The starting design was a 120-residue nanobody directed at a DUF4194 domain-containing protein from Pseudomonadota. All structures and binding changes described here were predicted by computation, not observed in experiments.

Target sequence: MTLNETLHAQLSLHALSLERFREIVARLFAVGIVMREEDGVEQRLYDDARRIEACLGDYFQLGGFRLEHNLKGEFFRLYAPGAEVPGLPEDGLEPVPGLRARLSPDFVAAALALRFQYQQGLAEGGSRLTDSGEVLTRFEELSATLQTQLKRALPPTSVERQRLLNELKRHRLIRLAANFSMDDEDALLAIRPTILGIISDDMLEAALESEPLAVGSEAAADEEQGDLQGTLDEMPEDALEDSLEAAHKEGSIE

Starting nanobody: QVQLQESGGGLVQPGGSLRLSCAASGSSFSIHTAGWYRQAPGKQREQVATITRSGYIYYADSVKGRFTISRDNAKNTVYLQMNSLKPEDTAVYYCNAVFITRSGSLFESWGQGTQVTVSS

This is the structural model for those sequences.
Amino acid sequence: MTLNETLHAQLSLHALSLERFREIVARLFAVGIVMREEDGVEQRLYDDARRIEACLGDYFQLGGFRLEHNLKGEFFRLYAPGAEVPGLPEDGLEPVPGLRARLSPDFVAAALALRFQYQQGLAEGGSRLTDSGEVLTRFEELSATLQTQLKRALPPTSVERQRLLNELKRHRLIRLAANFSMDDEDALLAIRPTILGIISDDMLEAALESEPLAVGSEAAADEEQGDLQGTLDEMPEDALEDSLEAAHKEGSIE
Amino acid sequence: QVQLQESGGGLVQPGGSLRLSCAASGSSFSIHTAGWYRQAPGKQREQVATITRSGYIYYADSVKGRFTISRDNAKNTVYLQMNSLKPEDTAVYYCNAVFITRSGSLFESWGQGTQVTVSS
């Protein structure tokens, strides 16, 4: 029996079309994650992917990829060959540089700042926590955290800042307000628990202690791969200790 | 377009009680997180209490034991029961609600405010 015949048989058993299978695969290759809570489209893709999880896993494994299912968070994450997967041993493969878009230093710094804010939200007794495990925050607090904890600034132009936030959203790390504006210091964000899958406790601790930690989550194509890890290795240790200019005072409301 | 309508404010003597209500209308969105904030003249707005869809609750220290937040998810309504009121509780009280759209975006709405005055 050919691979195609086996695939069609499995899809038929679960009443799934080849078109739906292709849609799931394309999303995982393009973004690296399919998450049920992202929107109605991803809800349907996740529910279908779960029904054929073993088939999807086998498909990706043939290419040297690893598909991980987080049942609690209701998402699938795809890791490229040679990627370091939190909690799993190495796969013995070499990273393939052409399989993913490079993550910028600004993206990695923002992810670290979001990870720090996420930890604070967990410690605050739930004033900003949602039922889905997201932490509500304000755009100005991201800027302040970058400055005070990492000695970094947001990109200097509105276009670059918009691009950064769009990339964070594309990687399922944040939600933005429907009317989000860079000029609104009270603009609402949500930090999603998926951040834990790319910034570990050890990585956060090392970044805050100004020690480079050459560890990161790698994901397919345009997520977490060597760029994230490489950017973490490039961050100056002192940038994490006393980074920012003026601290922002946070109100829940202005 | 979600609109929040507050009610239940007014004048009350020290030690008295009021119950504030906040009804959400104009959309099929479910309130994800809702809360009450207050602002006294010349002061910054402060968080009073918040409640999530599942019933997880936060209270500011200044109101613990005296105020109770609750919600009726079927009516998309949030309540603040205020007991043992003090002159220091005098403020405009604002309802806040956070919704998640079908596209996964956040939407935040504020009510217009309702005056609570605690005076003899």

Residues are numbered sequentially along each chain rather than by an antibody scheme, and all edits were made in the binder.

The nanobody sat across two patches. Its first two binding loops, CDR1 and CDR2, met the target loop running from Gly125 to Asp131. Its third, CDR3, lay against target strands bearing Arg138, Arg175 and Leu188. This was the first working design.

## Variant 1: position 106

Leu106 to Ile changed a CDR3 residue that packed against target Arg175, Leu176, Leu188, Leu189 and Ala190, and formed backbone-to-backbone hydrogen bonds with target Leu176 and Ala178.

The variant was predicted to fall far short of the working design and was set aside. It could not be placed reliably on the target. Isoleucine branches closer to the backbone than leucine, which may have spoiled both the packing and the backbone pairing.

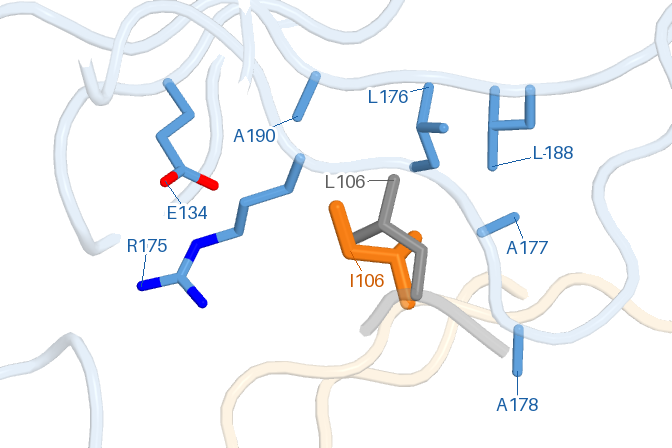
Leu106 to Ile near target Arg175, Leu176, Leu188 and Ala190, with the old side chain gray, the new one orange and target residues blue. Dashes in these pictures mark polar contacts in a single prediction; the text goes by what most predictions agree on, which may be fewer bonds.

## Variant 2: positions 52, 56 and 100

The edits were Thr52 to Phe and Tyr56 to Arg in CDR2, and Ile100 to Leu in CDR3. Thr52 had hydrogen-bonded to target Asp131. Tyr56 had bonded to the backbone of target Gly125 and rested on Gly126, while Ile100 lay against target Arg175.

Predicted affinity dropped sharply relative to the working design, which was retained. No dependable binding geometry emerged, and no single edit could be blamed.

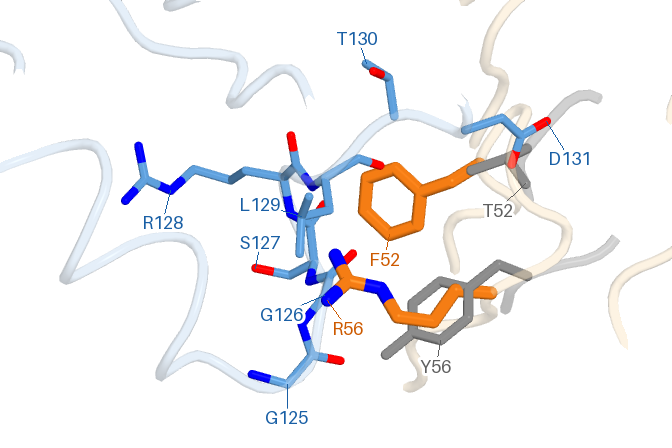
Tyr56 to Arg and Thr52 to Phe beside target Gly125 to Asp131, with the variant laid onto the earlier pose.

## Variant 3: positions 56, 103 and 105

Tyr56 to Asn was combined with Ser103 to Gly and Ser105 to Asp in CDR3. Tyr56 had contacted target Gly125 and Gly126, Ser103 had grazed target Glu38 and Asp39, and Ser105 had packed on target Ala178.

The edits were predicted to make a better binder, and all three entered the working design. Asn56 hydrogen-bonded to target Asp131, and Gly103 only brushed target Glu38. Asp105 kept the packing and added a salt bridge to Lys169 on a target helix. That charge pairing plausibly helped, although its contribution was not isolated.

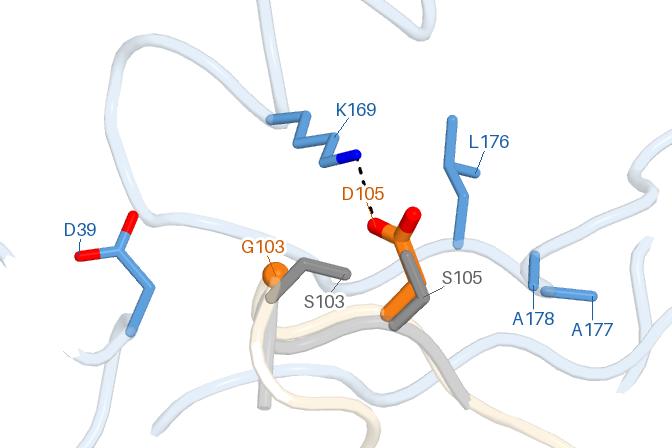
Ser105 to Asp and Ser103 to Gly, with target Asp39, Lys169 and Ala178.

## Variant 4: position 32

His32 to Ile replaced a CDR1 side chain that packed against target Thr130.

This variant was predicted to outperform the working design and replaced it. Ile32 made only glancing contact with Thr130, so the contacts did not explain the gain. A nonpolar side chain may simply have suited the edge of the interface better.

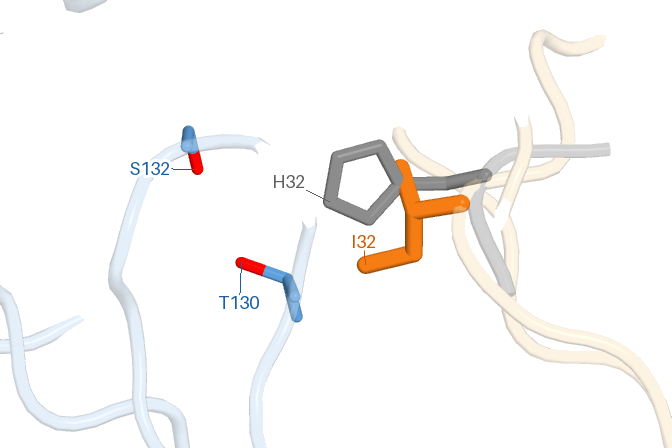
His32 to Ile, with target Thr130 and Ser132.

## Variant 5: positions 53, 105 and 106

The edits were Arg53 to Phe in CDR2, Asp105 to Asn and Leu106 to Ile. The Arg53 backbone had bonded to target Asp131, Asp105 had paired with target Lys169, and Leu106 had nestled against the target strands.

Modelled affinity fell far below that of the working design, and the edits were dropped. The complex had no trustworthy arrangement. Ile106 had been damaging alone and may have been sufficient here, leaving the other edits unjudged.

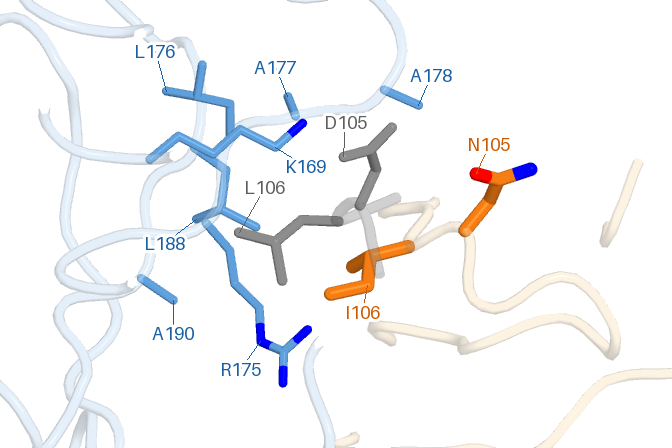
Leu106 to Ile and Asp105 to Asn near target Lys169, Leu176 and Leu188, with the variant laid onto the earlier pose.

## Variant 6: position 56

Asn56 to Arg changed a residue that hydrogen-bonded to target Asp131.

The edit was predicted to leave binding essentially unchanged, so the working design kept Asn56. Arginine instead bonded to the backbone of target Gly126 and Leu129, apparently trading one polar attachment for another of similar value.

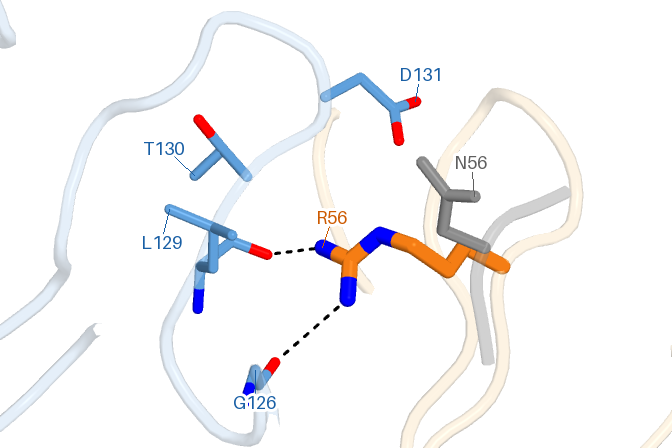
Asn56 to Arg, with target Gly126, Leu129 and Asp131.

## Variant 7: positions 56, 58 and 105

Asn56 to Tyr accompanied Tyr58 to His in CDR2 and Asp105 to Met. Asn56 had bonded to target Asp131, Tyr58 had covered target Gly126 and Ser127, and Asp105 had contacted target Lys169 and Ala178.

The variant was computed to perform far worse than the working design and was discarded. Tyr56 regained its original contacts, His58 packed only on target Ser127, and Met105 lay against target Ala177 and Ala178. Losing the salt bridge, the Asp131 bond and some loop packing could each have contributed.

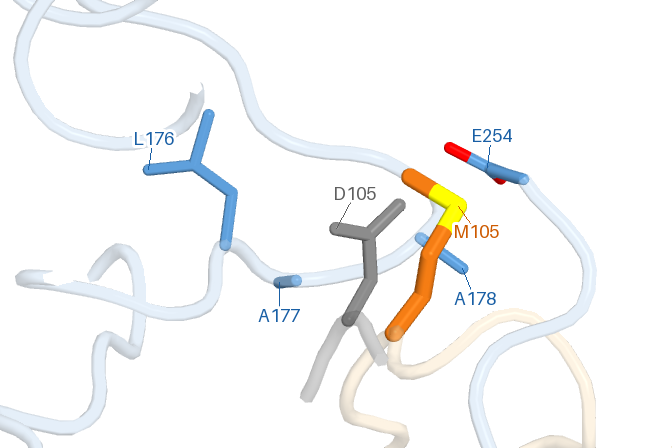
Asp105 to Met near target Leu176, Ala177 and Ala178, with the old binder laid onto the new pose.

## Variant 8: positions 53, 58 and 105

The edits were Arg53 to His, Tyr58 to Asn and Asp105 to Lys. The original residues had contacted target Asp131, the Gly126 and Ser127 pair, and Lys169, respectively.

Expected affinity decreased steeply, and the working design stood. No new contacts could be assigned with confidence. Lys105 would put a positive charge near target Lys169, and Asn58 would offer less packing surface, but these effects could not be separated.

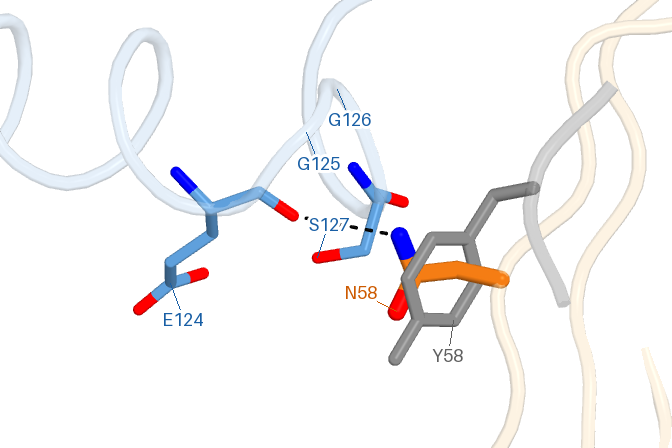
Tyr58 to Asn, with target Glu124 to Ser127.

## Variant 9: positions 53, 104 and 105

Arg53 to Glu was joined by Gly104 to Tyr and Asp105 to Tyr. The backbones of Arg53 and Gly104 had bonded to target Asp131 and Arg175, respectively, while Asp105 had paired with target Lys169.

These edits were predicted to make a much poorer binder and were not kept. Its position on the target was uncertain. Glu53 may have repelled target Asp131, or the two tyrosines may have crowded CDR3 while removing its salt bridge to Lys169.

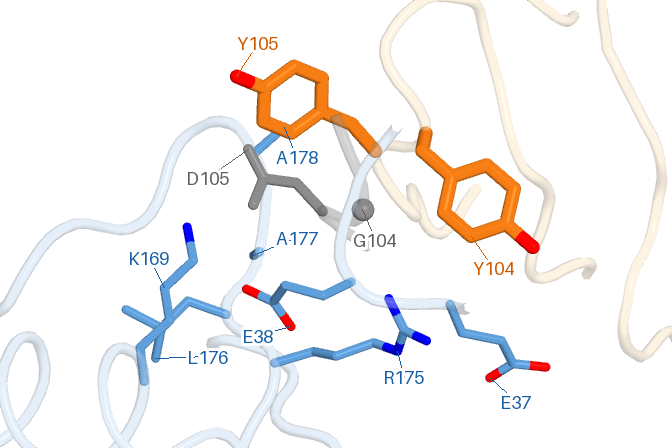
Asp105 to Tyr and Gly104 to Tyr near target Lys169, Arg175 and Ala178, with the variant laid onto the earlier pose.

## Variant 10: positions 52, 56 and 100

The edits were Thr52 to Phe, Asn56 to Arg and Ile100 to Leu. Thr52 and Asn56 had both hydrogen-bonded to target Asp131, and Ile100 had rested on target Arg175.

The variant was predicted to surpass the working design and took its place. Phe52 packed on target Thr130, as Ile32 now did too. Arg56 bonded to the backbone of target Gly126 and Leu129 and formed a salt bridge with Asp131, while Leu100 preserved the Arg175 contact.

Arg56 alone had made little difference, so the gain presumably needed at least one companion edit. The same three residues had fared badly in variant 2, before Ile32, Gly103 and Asp105 were present. Their value evidently depended on the surrounding sequence.

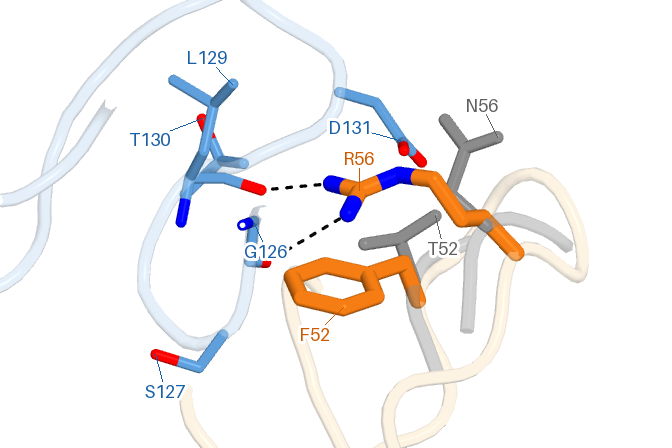
Thr52 to Phe and Asn56 to Arg, with target Gly126, Leu129, Thr130 and Asp131.

## Variant 11: positions 33, 103 and 107

Thr33 to Leu in CDR1 was combined with Gly103 to Ser and Phe107 to Leu in CDR3. Thr33 had skimmed target Leu136, and the other two had no persistent target contact.

Predicted affinity was maintained, and the working design stayed as it was. The replacements were just as detached from the target, which probably explained the tolerance.

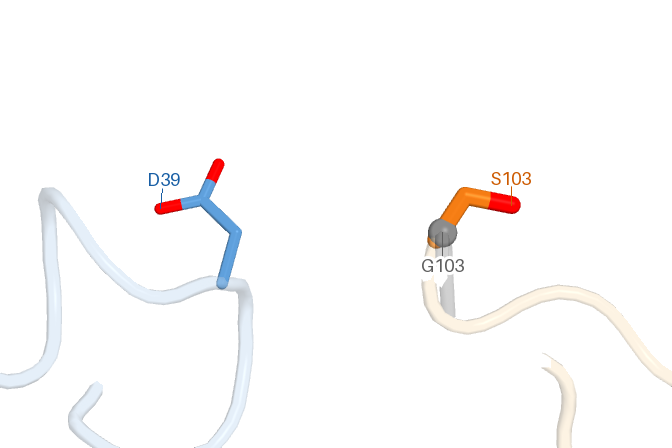
Gly103 to Ser, with target Asp39.

## Variant 12: position 32

Ile32 to Ala shortened a side chain that packed on target Thr130.

The edit was predicted to leave a far weaker binder, so Ile32 was retained. Alanine lost steady contact with the target, and the nanobody shifted. Isoleucine's bulk probably helped seat the binder against this loop.

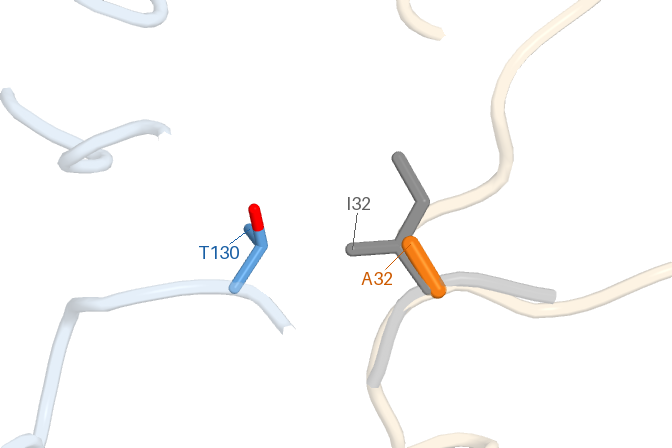
Ile32 to Ala, with target Thr130.

## Variant 13: position 33

Thr33 to Leu was tested alone, at a position that only grazed target Leu136.

The variant was predicted to perform like the working design and was not adopted. Leucine's contact was equally marginal, so its greater hydrophobicity apparently went unused.

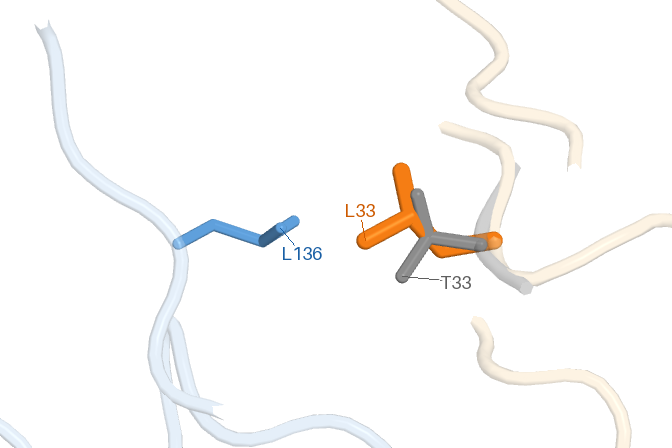
Thr33 to Leu, with target Leu136.

## Variant 14: position 107

Phe107 to Leu altered a residue with no lasting target contact.

Computed affinity held roughly level, and the working design kept phenylalanine. Leucine also stayed clear of the target, suggesting that the ring added little to recognition.

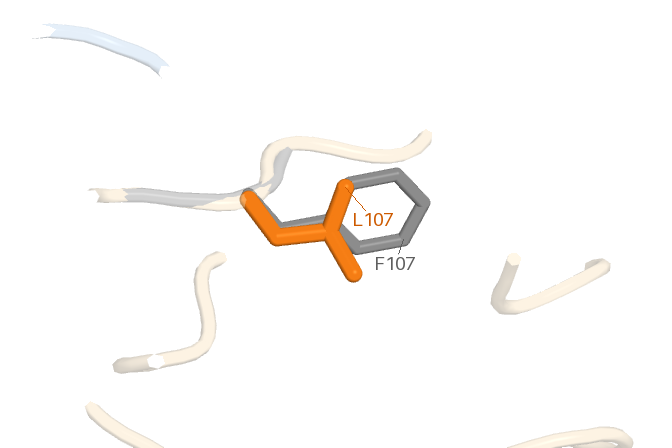
Phe107 to Leu, with no target residue close enough to be drawn.

## Variant 15: positions 56, 58 and 106

The edits were Arg56 to Trp, Tyr58 to Phe and Leu106 to Ile. Arg56 had engaged target Gly126, Leu129 and Asp131, Tyr58 had rested on target Ser127, and Leu106 had packed against the target strands.

The combination was predicted to make a much poorer binder and was set aside. As with every Ile106 variant, no reliable placement was found. Trp56 could not form a salt bridge either, but its separate cost was unknown.

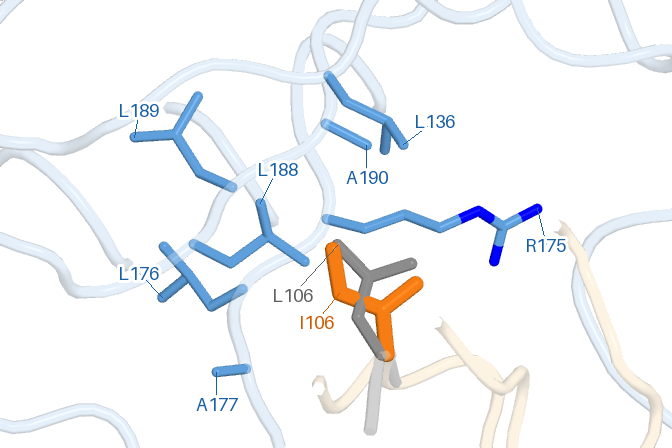
Leu106 to Ile, with target Arg175, Leu176, Leu188 and Ala190.

## The resulting design

Variant 10 was the best overall, with a confidently modelled interface and far better predicted binding than the start. It carried six changes: Ile32, Phe52, Arg56, Leu100, Gly103 and Asp105.

Final nanobody: QVQLQESGGGLVQPGGSLRLSCAASGSSFSIITAGWYRQAPGKQREQVATIFRSGRIYYADSVKGRFTISRDNAKNTVYLQMNSLKPEDTAVYYCNAVFLTRGGDLFESWGQGTQVTVSS

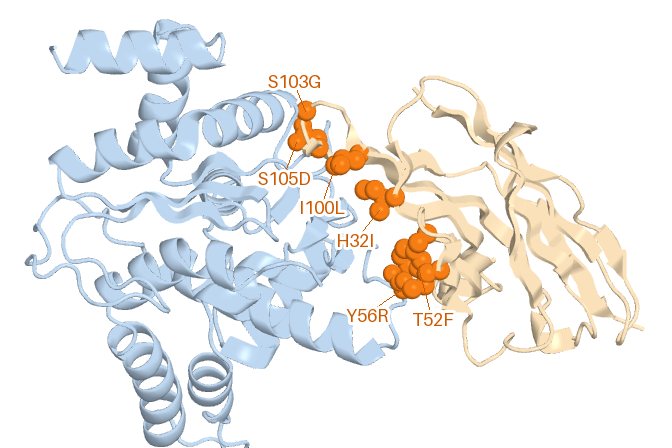
The final complex, with the target pale blue, the binder pale orange and the changed side chains as orange spheres.

## What the target favored

At the target strands, the predictions favored leucine at binder position 106, with its backbone paired to the target. Around it, Val98 and Leu100 supplied aliphatic packing against target Leu188 and Arg175, and the Gly104 backbone bonded to Arg175. Acidic Asp105 and Glu108 met target Lys169 and Arg138. Val98 and Glu108 were never varied.

At the target loop, the favored arrangement put bulky nonpolar residues at binder positions 32 and 52 against target Thr130. Target Asp131 took hydrogen bonds from Ser54 and the Arg53 backbone, plus a salt bridge from Arg56. Tyr58 and the framework residue Gln47 contacted target Ser127. Binder positions 33, 103 and 107 tolerated the replacements tried.

The clearest things to avoid were isoleucine at 106 and alanine at 32. Replacing Arg53, Tyr58, Gly104 or Asp105 also accompanied large predicted losses, though only in combinations, so those warnings were less certain.